# Substitutions in a minibinder against a YybH family protein

The starting design was a 76-residue minibinder modelled with two helices lying against its target, a YybH family protein from Methylophaga. All structures and outcomes described here were computed, and none was measured experimentally.

Target sequence: MKNLIMAITTLMLSGVALAENSQEIVKSANQQWNQALNQGELESLIDLYGDSATVSPGDGTLLEGHDEIRKLFSGFIEGGVHNHQIETVKIIDAERQITQVGYWKAEGVNADSQPIEFGGVLVTVLEQNDEGEWQLQSHVWNVTP

Starting binder sequence: SEEQRRASRAFRRAMRRLTRFFEREAADMTPRLRRAIKGFADMRWALGRRAGLVSPDNPEDRAIRRRFDEIYERHQ

The two are predicted to dock like this:
Amino acid sequence: MKNLIMAITTLMLSGVALAENSQEIVKSANQQWNQALNQGELESLIDLYGDSATVSPGDGTLLEGHDEIRKLFSGFIEGGVHNHQIETVKIIDAERQITQVGYWKAEGVNADSQPIEFGGVLVTVLEQNDEGEWQLQSHVWNVTP
Amino acid sequence: SEEQRRASRAFRRAMRRLTRFFEREAADMTPRLRRAIKGFADMRWALGRRAGLVSPDNPEDRAIRRRFDEIYERHQ
């Protein structure tokens, strides 16, 4: 009875620890990002970024760190950006680093119907910190028709 | 149509809100951050125009856009 119980416990813990892969990590990160932006939860959104993360919003500027990133996304939320979605196209993984290439889209008005849609291509780089958390360290996108 | 007019009003509200945010925060931004927010505002006006929600001939649309641009130029 002890051996069976210990074997079940070990298998469950080992299975949970080994089941997560880069696709699930990216899916979870995208979901958290989309939920935070779409619900206007600014501090939750910023917490997804590493302290020295960089963001380039597609106009050639490069922003760095939580203060600039917070003000950028506060502006997007104030401007009515919502219903943000990501379609992952490619994942490139390495030790403690995952790169995503995908399409994004969002809506740009707080109307009941027929909002303006916009979107483009994004690249994100997630890095795992010493505590095992995956954080955004680089985030760049363009805007396409 | 009624849906188009509703969308136009919502768009103006969003752009007014963005402009008031910028008015509050622009002095405490870096120049590169102000440029990024300006780029975002310009993109939003272009998309709104393409969608038929705003017009350069509409005085309210002009006033909202002009106010943002005045704040931007003030901090250059």

Binder helix 1 ran from target Val109 and Ile116 to the target helix bearing Ser74, Gly75 and Glu78. Binder helix 2 began beside target Leu63, Glu68 and Leu72, crossed Phe76 and Val81, and reached Ile116 and Phe118. Every substitution below was made in the binder, and each candidate was compared with the template, the best design up to that point.

## Phe11→Met/Arg50→Trp/Leu53→His

Phe11 rested on target Val109 and Ile116, Leu53 also met Ile116, and Arg50 grazed target Pro145. The candidate was predicted to bind worse and could not be placed reliably on the target. Poorer nonpolar cover for Ile116 may have contributed, though the substitutions were not separated.

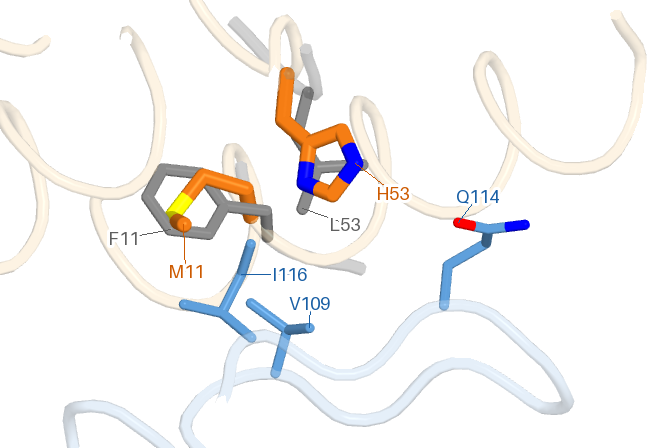
Phe11→Met and Leu53→His near target Val109, Gln114 and Ile116, with old side chains gray, new ones orange and target residues blue. Each close-up shows one of several predicted models, with close polar atoms joined by dashes; only those that persist from model to model count as bonds in the text.

## Leu53→Glu

Leu53 lay in a loop, against target Ile116. Glutamate here was predicted to weaken binding. No dependable arrangement emerged, perhaps because a carboxylate is a poor partner for the hydrocarbon side chain of isoleucine.

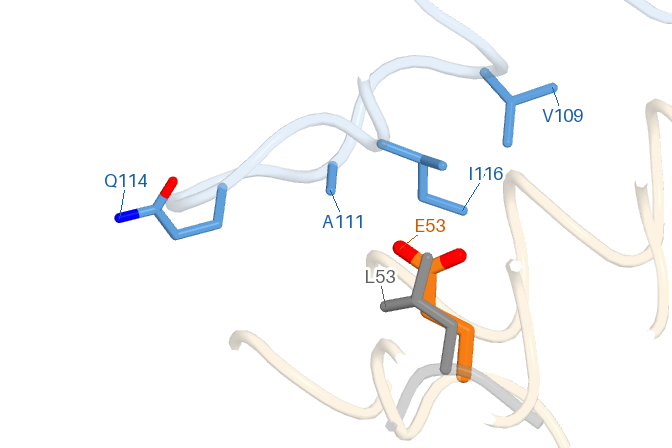
Leu53→Glu near target Val109, Ala111, Gln114 and Ile116.

## Phe21→His

In helix 1, Phe21 covered target Ser74, Gly75 and Glu78. Predicted affinity decreased with histidine, and the binder's position became uncertain. Glycine leaves a helix surface open to a broad ring, and the smaller, more polar imidazole probably covered it less well.

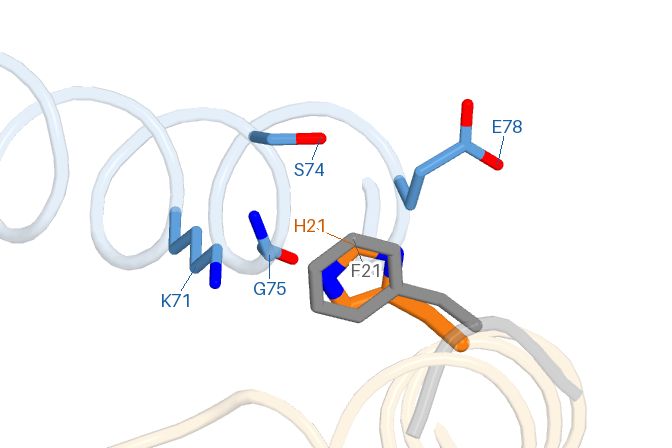
Phe21→His beside target Lys71, Ser74, Gly75 and Glu78.

## Gly39→Ser

Gly39, in helix 2, scarcely reached target Asp59. Serine was predicted to strengthen binding greatly, and this candidate became the template. Ser39 sat against Asp59 and hydrogen-bonded to it. Elsewhere, binder Arg17 gained a hydrogen bond to the backbone of target Glu78, and binder Thr30 settled against target Glu68. The small hydroxyl likely suited the aspartate, and replacing glycine may also have steadied the helix.

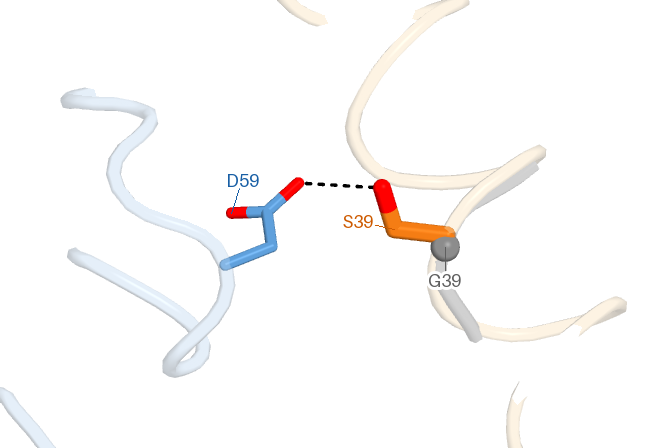
Gly39→Ser beside target Asp59.

## Asp28→Trp/Leu33→Asn/Phe40→Trp

Asp28 made a backbone hydrogen bond to target Lys71. Leu33 nestled among target Leu63, Lys71 and Leu72, while Phe40 met target Phe76 and Val81. The combination was predicted to be severely damaging and gave no credible complex. Either added polarity at position 33 or the bulk of the tryptophans could have been responsible.

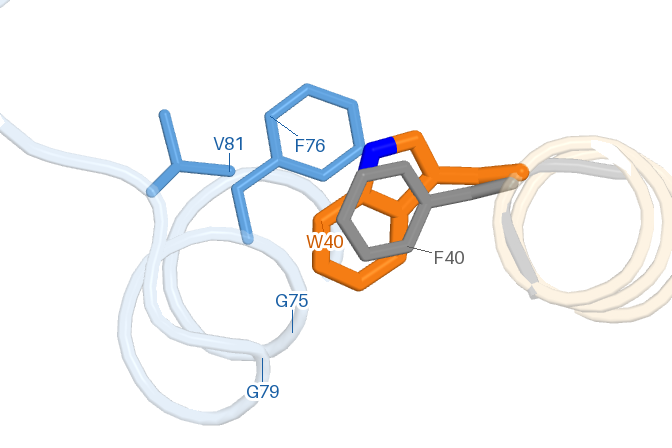
Phe40→Trp, overlaid on the template's pose, near target Gly75, Phe76, Gly79 and Val81.

## Arg17→Gln/Phe21→His/Phe40→Arg

Arg17 hydrogen-bonded to the backbone of target Glu78, Phe21 lay along the same target helix, and Phe40 contacted target Phe76 and Val81. Predicted affinity decreased sharply, with no reliable placement. Histidine at 21 had already been unfavorable alone, and a charge at the nonpolar site of Phe40 plausibly added to the cost.

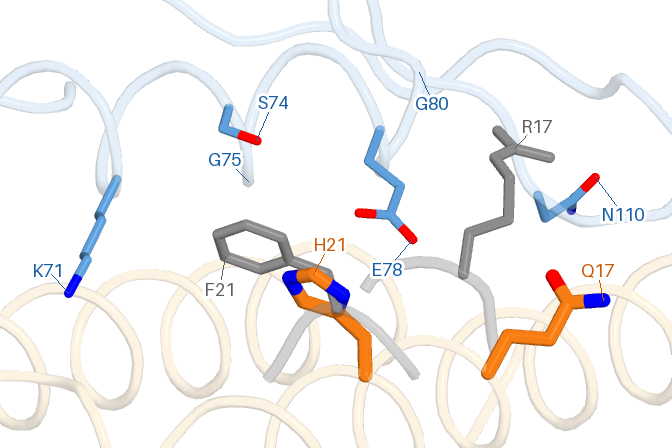
Phe21→His and Arg17→Gln near target Lys71, Ser74, Gly75 and Glu78.

## Ala10→Tyr/Arg32→His/Ser39→Arg

Ala10 brushed target Val109, Asn110 and Ser113. Arg32 leaned on target Leu63 and formed a salt bridge with Glu68, while Ser39 hydrogen-bonded to target Asp59. This candidate was predicted to bind worse.

Tyr10 found no lasting partner, and His32 touched target Thr61 in place of Leu63 and Glu68. Arg39 formed a salt bridge with Asp59 and a hydrogen bond to its backbone. That new pairing apparently could not offset the other changes.

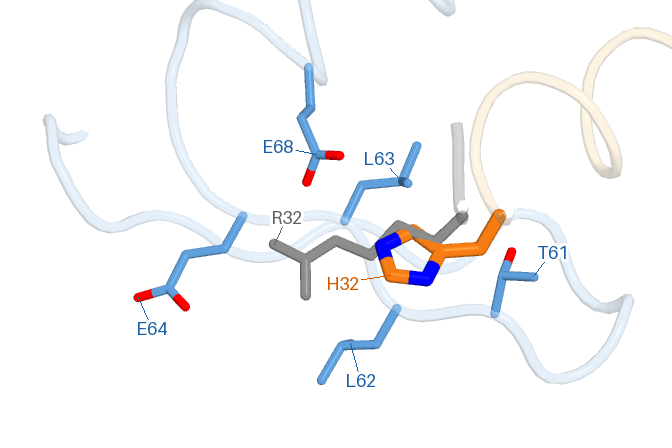
Arg32→His near target Thr61, Leu62, Leu63 and Glu68.

## Leu18→Tyr/Glu25→Asp/Leu47→Val

Leu18 faced target Gly75, Glu25 skimmed target Lys71, and Leu47 lay on target Ile116 and Phe118. The set was predicted to weaken binding greatly and left the interface unresolved. Tyrosine may have crowded the target helix, or valine may have fallen short of its partners.

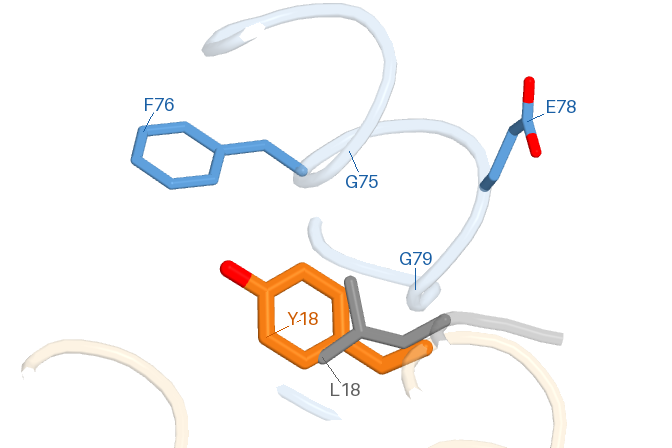
Leu18→Tyr beside target Gly75, Phe76, Glu78 and Gly79.

## Ala36→His

Ala36, in helix 2, lightly touched target Pro57, Asp59, Thr61, Leu63 and Leu72. Histidine was predicted to be highly damaging, and no trustworthy binding geometry was found. Light contact on several sides can signal a tight space, and this one probably had room for a methyl group but not a ring.

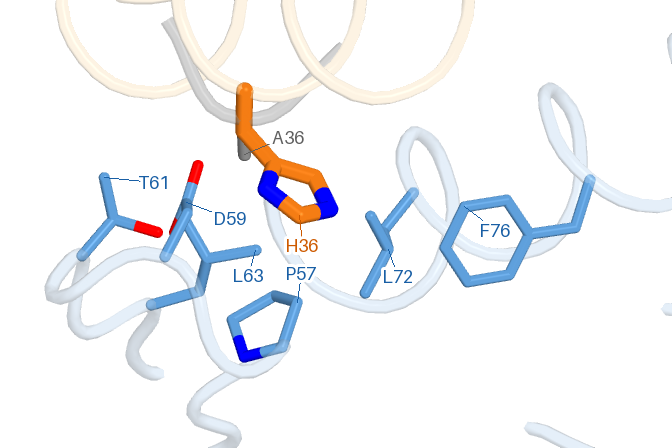
Ala36→His among target Pro57, Asp59, Thr61, Leu63 and Leu72.

## Leu33→His

Leu33 sat near the start of helix 2, against target Leu63, Lys71 and Leu72. With histidine, the binder was predicted to bind far worse and had no well-defined position. A flat, polar ring was likely a poor match for the two target leucines.

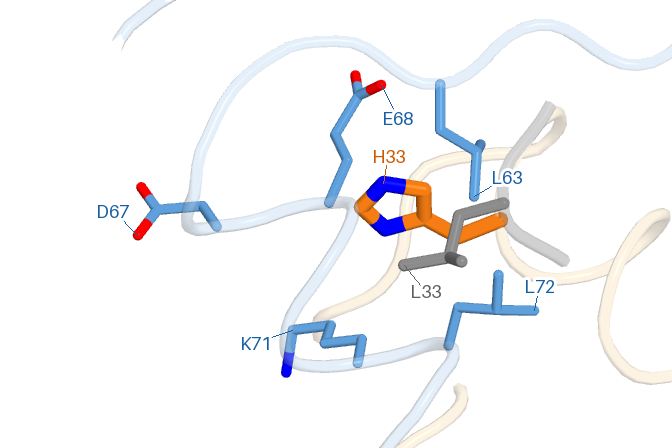
Leu33→His near target Leu63, Glu68, Lys71 and Leu72.

## Leu33→Phe/Ala36→Leu/Arg44→Lys

Leu33 and Ala36 both faced target Leu63 and Leu72, while Arg44 hydrogen-bonded to the backbones of target Gly79 and Gly108. Predicted affinity decreased steeply, and the complex could not be modelled with confidence. Enlarging residues on neighboring helical turns may have overfilled the site despite keeping it nonpolar, although the lysine could also have mattered.

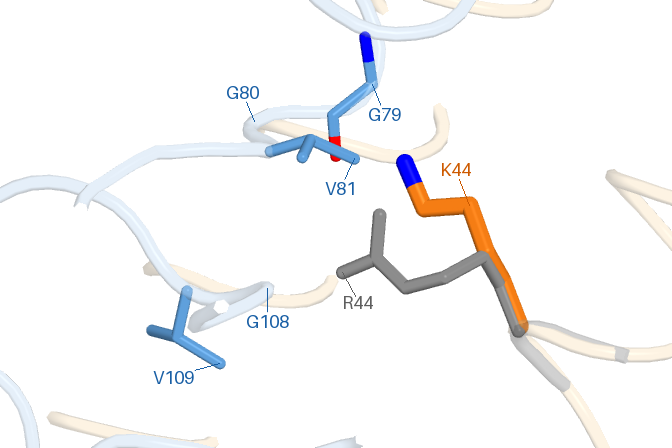
Arg44→Lys, overlaid on the template's pose, near target Gly79, Val81 and Gly108.

## Phe21→Trp/Arg50→Glu/Asp57→Gly

Phe21 covered target Lys71, Ser74, Gly75 and Glu78. Arg50 only grazed target Pro145, and binder Asp57 had no persistent target contact. The combination was predicted to be strongly advantageous and became the template.

Trp21 kept the old ring's contacts and added a hydrogen bond to Ser74, while binder Leu18 gained contact with target Gly79. Neither Glu50 nor Gly57 engaged the target steadily. The indole, a broad ring with an NH donor, offers a plausible explanation, but its contribution was not isolated.

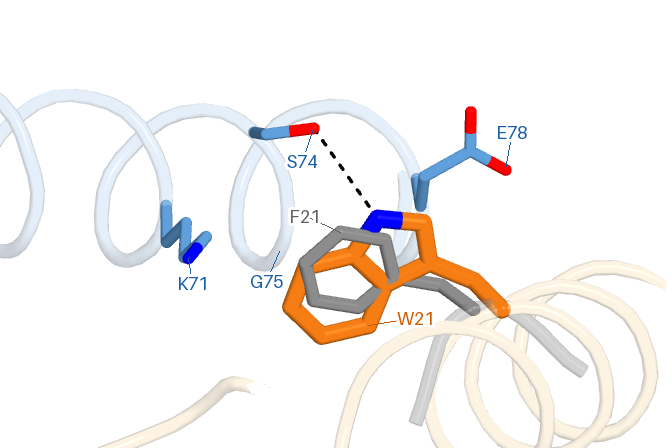
Phe21→Trp beside target Lys71, Ser74, Gly75 and Glu78.

## Arg44→Met

Arg44, in helix 2, lay against target Gly108 and hydrogen-bonded to its backbone and that of Gly79. Predicted affinity increased with methionine, which was carried into the template.

Met44 only skimmed target Gly79, Gly108 and Phe118. On helix 1, however, binder Arg17 gained a salt bridge with target Glu78, and both Arg17 and Leu18 now pressed against that residue. The old hydrogen bonds may not have repaid the cost of partly burying a charge, or methionine may have let helix 1 seat more closely.

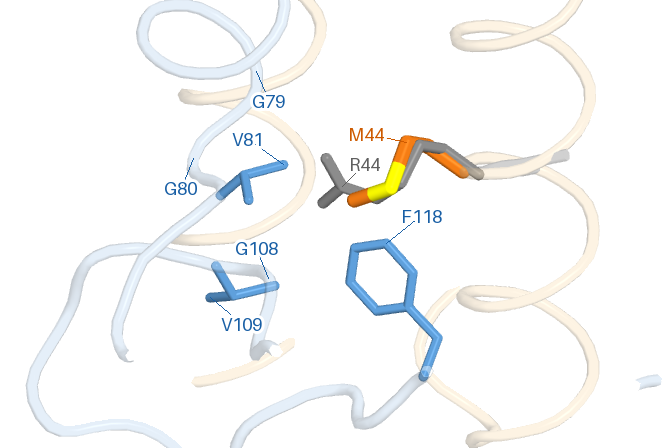
Arg44→Met near target Gly79, Val81, Gly108 and Phe118.

## Met15→Arg/Arg32→Asn/Leu47→Ile

Met15 touched target Gly79, and Leu47 met target Ile116 and Phe118. Arg32 contacted target Leu63, paired with Glu68 and hydrogen-bonded to the Leu62 backbone. The set was predicted to be tolerated, with essentially no change, so the template stayed.

Asn32 kept only the backbone hydrogen bond, Arg15 had no stable partner, and Ile47 preserved the leucine's contacts. Binder Met44 gained contact with Gly79 as binder Leu18 lost Glu78. The salt bridge at position 32 thus seemed dispensable in this setting.

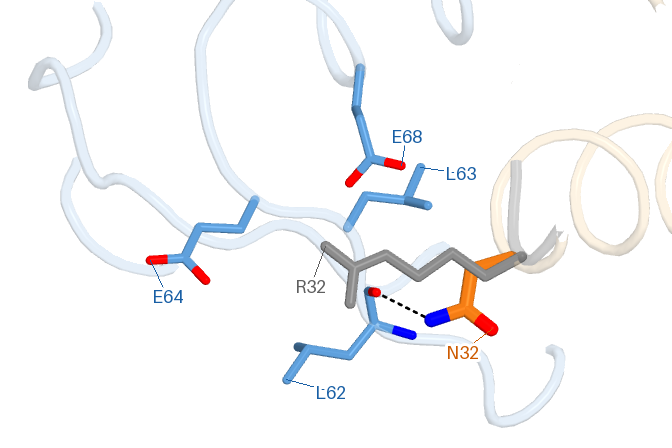
Arg32→Asn beside target Leu62, Leu63, Glu64 and Glu68.

## Ile37→Tyr

Ile37, in helix 2, rested on target Leu72. Tyrosine was predicted to weaken binding severely. It hydrogen-bonded to the target backbone at Lys71, Leu72, Gly75 and Phe76, and binder Glu25 gained a salt bridge with Lys71. However, binder Arg17 lost its salt bridge to target Glu78, and binder Leu18 lost contact with Gly75 and Glu78. The larger ring probably pushed part of helix 1 out of place.

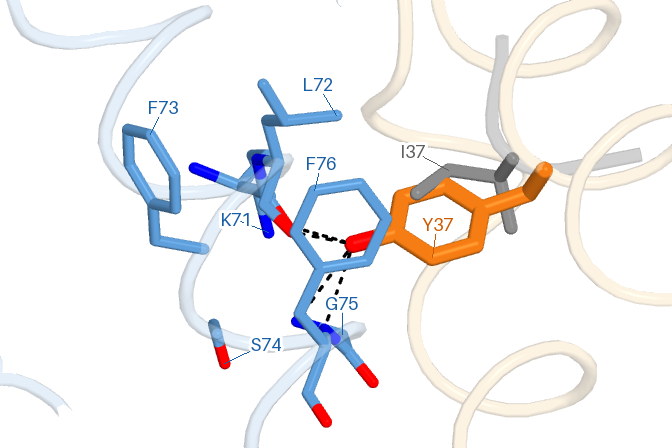
Ile37→Tyr near target Lys71, Leu72, Gly75 and Phe76.

## Ala10→Thr

In the template, Ala10 of helix 1 touched target Ala111. Predicted affinity was about the same with threonine, which was not carried forward. Thr10 met target Val109 instead, suggesting an even trade of small contacts at the edge of the interface.

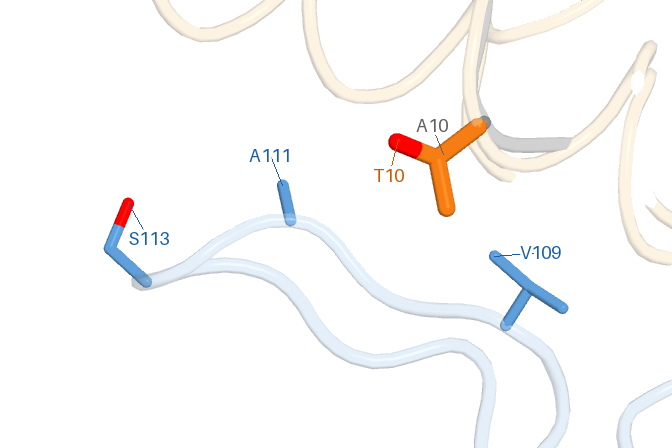
Ala10→Thr near target Val109, Ala111 and Ser113.

## The final design

The best design carried Phe21→Trp/Gly39→Ser/Arg44→Met/Arg50→Glu/Asp57→Gly. It was predicted to bind far better than the starting design, through a confidently modelled interface.

Final binder sequence: SEEQRRASRAFRRAMRRLTRWFEREAADMTPRLRRAIKSFADMMWALGREAGLVSPGNPEDRAIRRRFDEIYERHQ

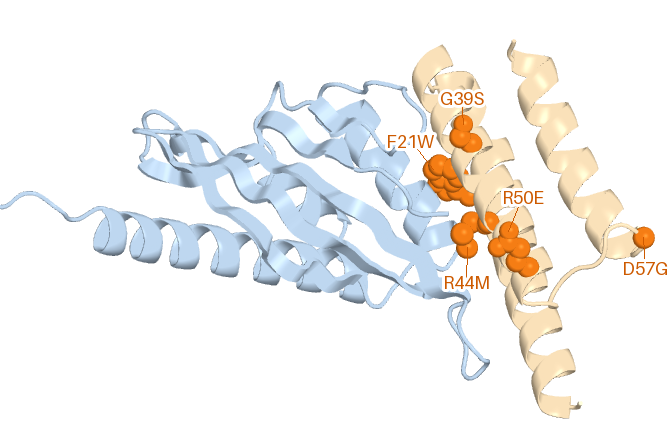
The final complex, with the target pale blue, the binder pale orange and side chains that differ from the start as orange spheres.

## What this target wants from a binder

The predictions favored a closely fitted nonpolar core. Binder Leu33 and Ile37 covered the patch formed by target Leu63 and Leu72, and binder Phe40 met target Phe76 and Val81. Binder Phe11, Met43, Leu47 and Leu53 covered the area around target Ile116 and Phe118, though Met43 was never varied.

Around that core, they favored serine at binder position 39 for target Asp59, methionine over arginine at 44, and a broad aromatic ring at 21, where tryptophan arrived with other substitutions. Binder Arg17 and Leu18 held the target helix near Glu78. Threonine was tolerated at 10, as were asparagine at 32 and isoleucine at 47 in one combination.

The predictions argued against histidine at binder positions 21 and 33, a negative charge at 53, and bulky rings at 36 and 37. Overall, they favored side chains that fitted the available space, and added hydrogen bonds did not make up for disturbed packing nearby.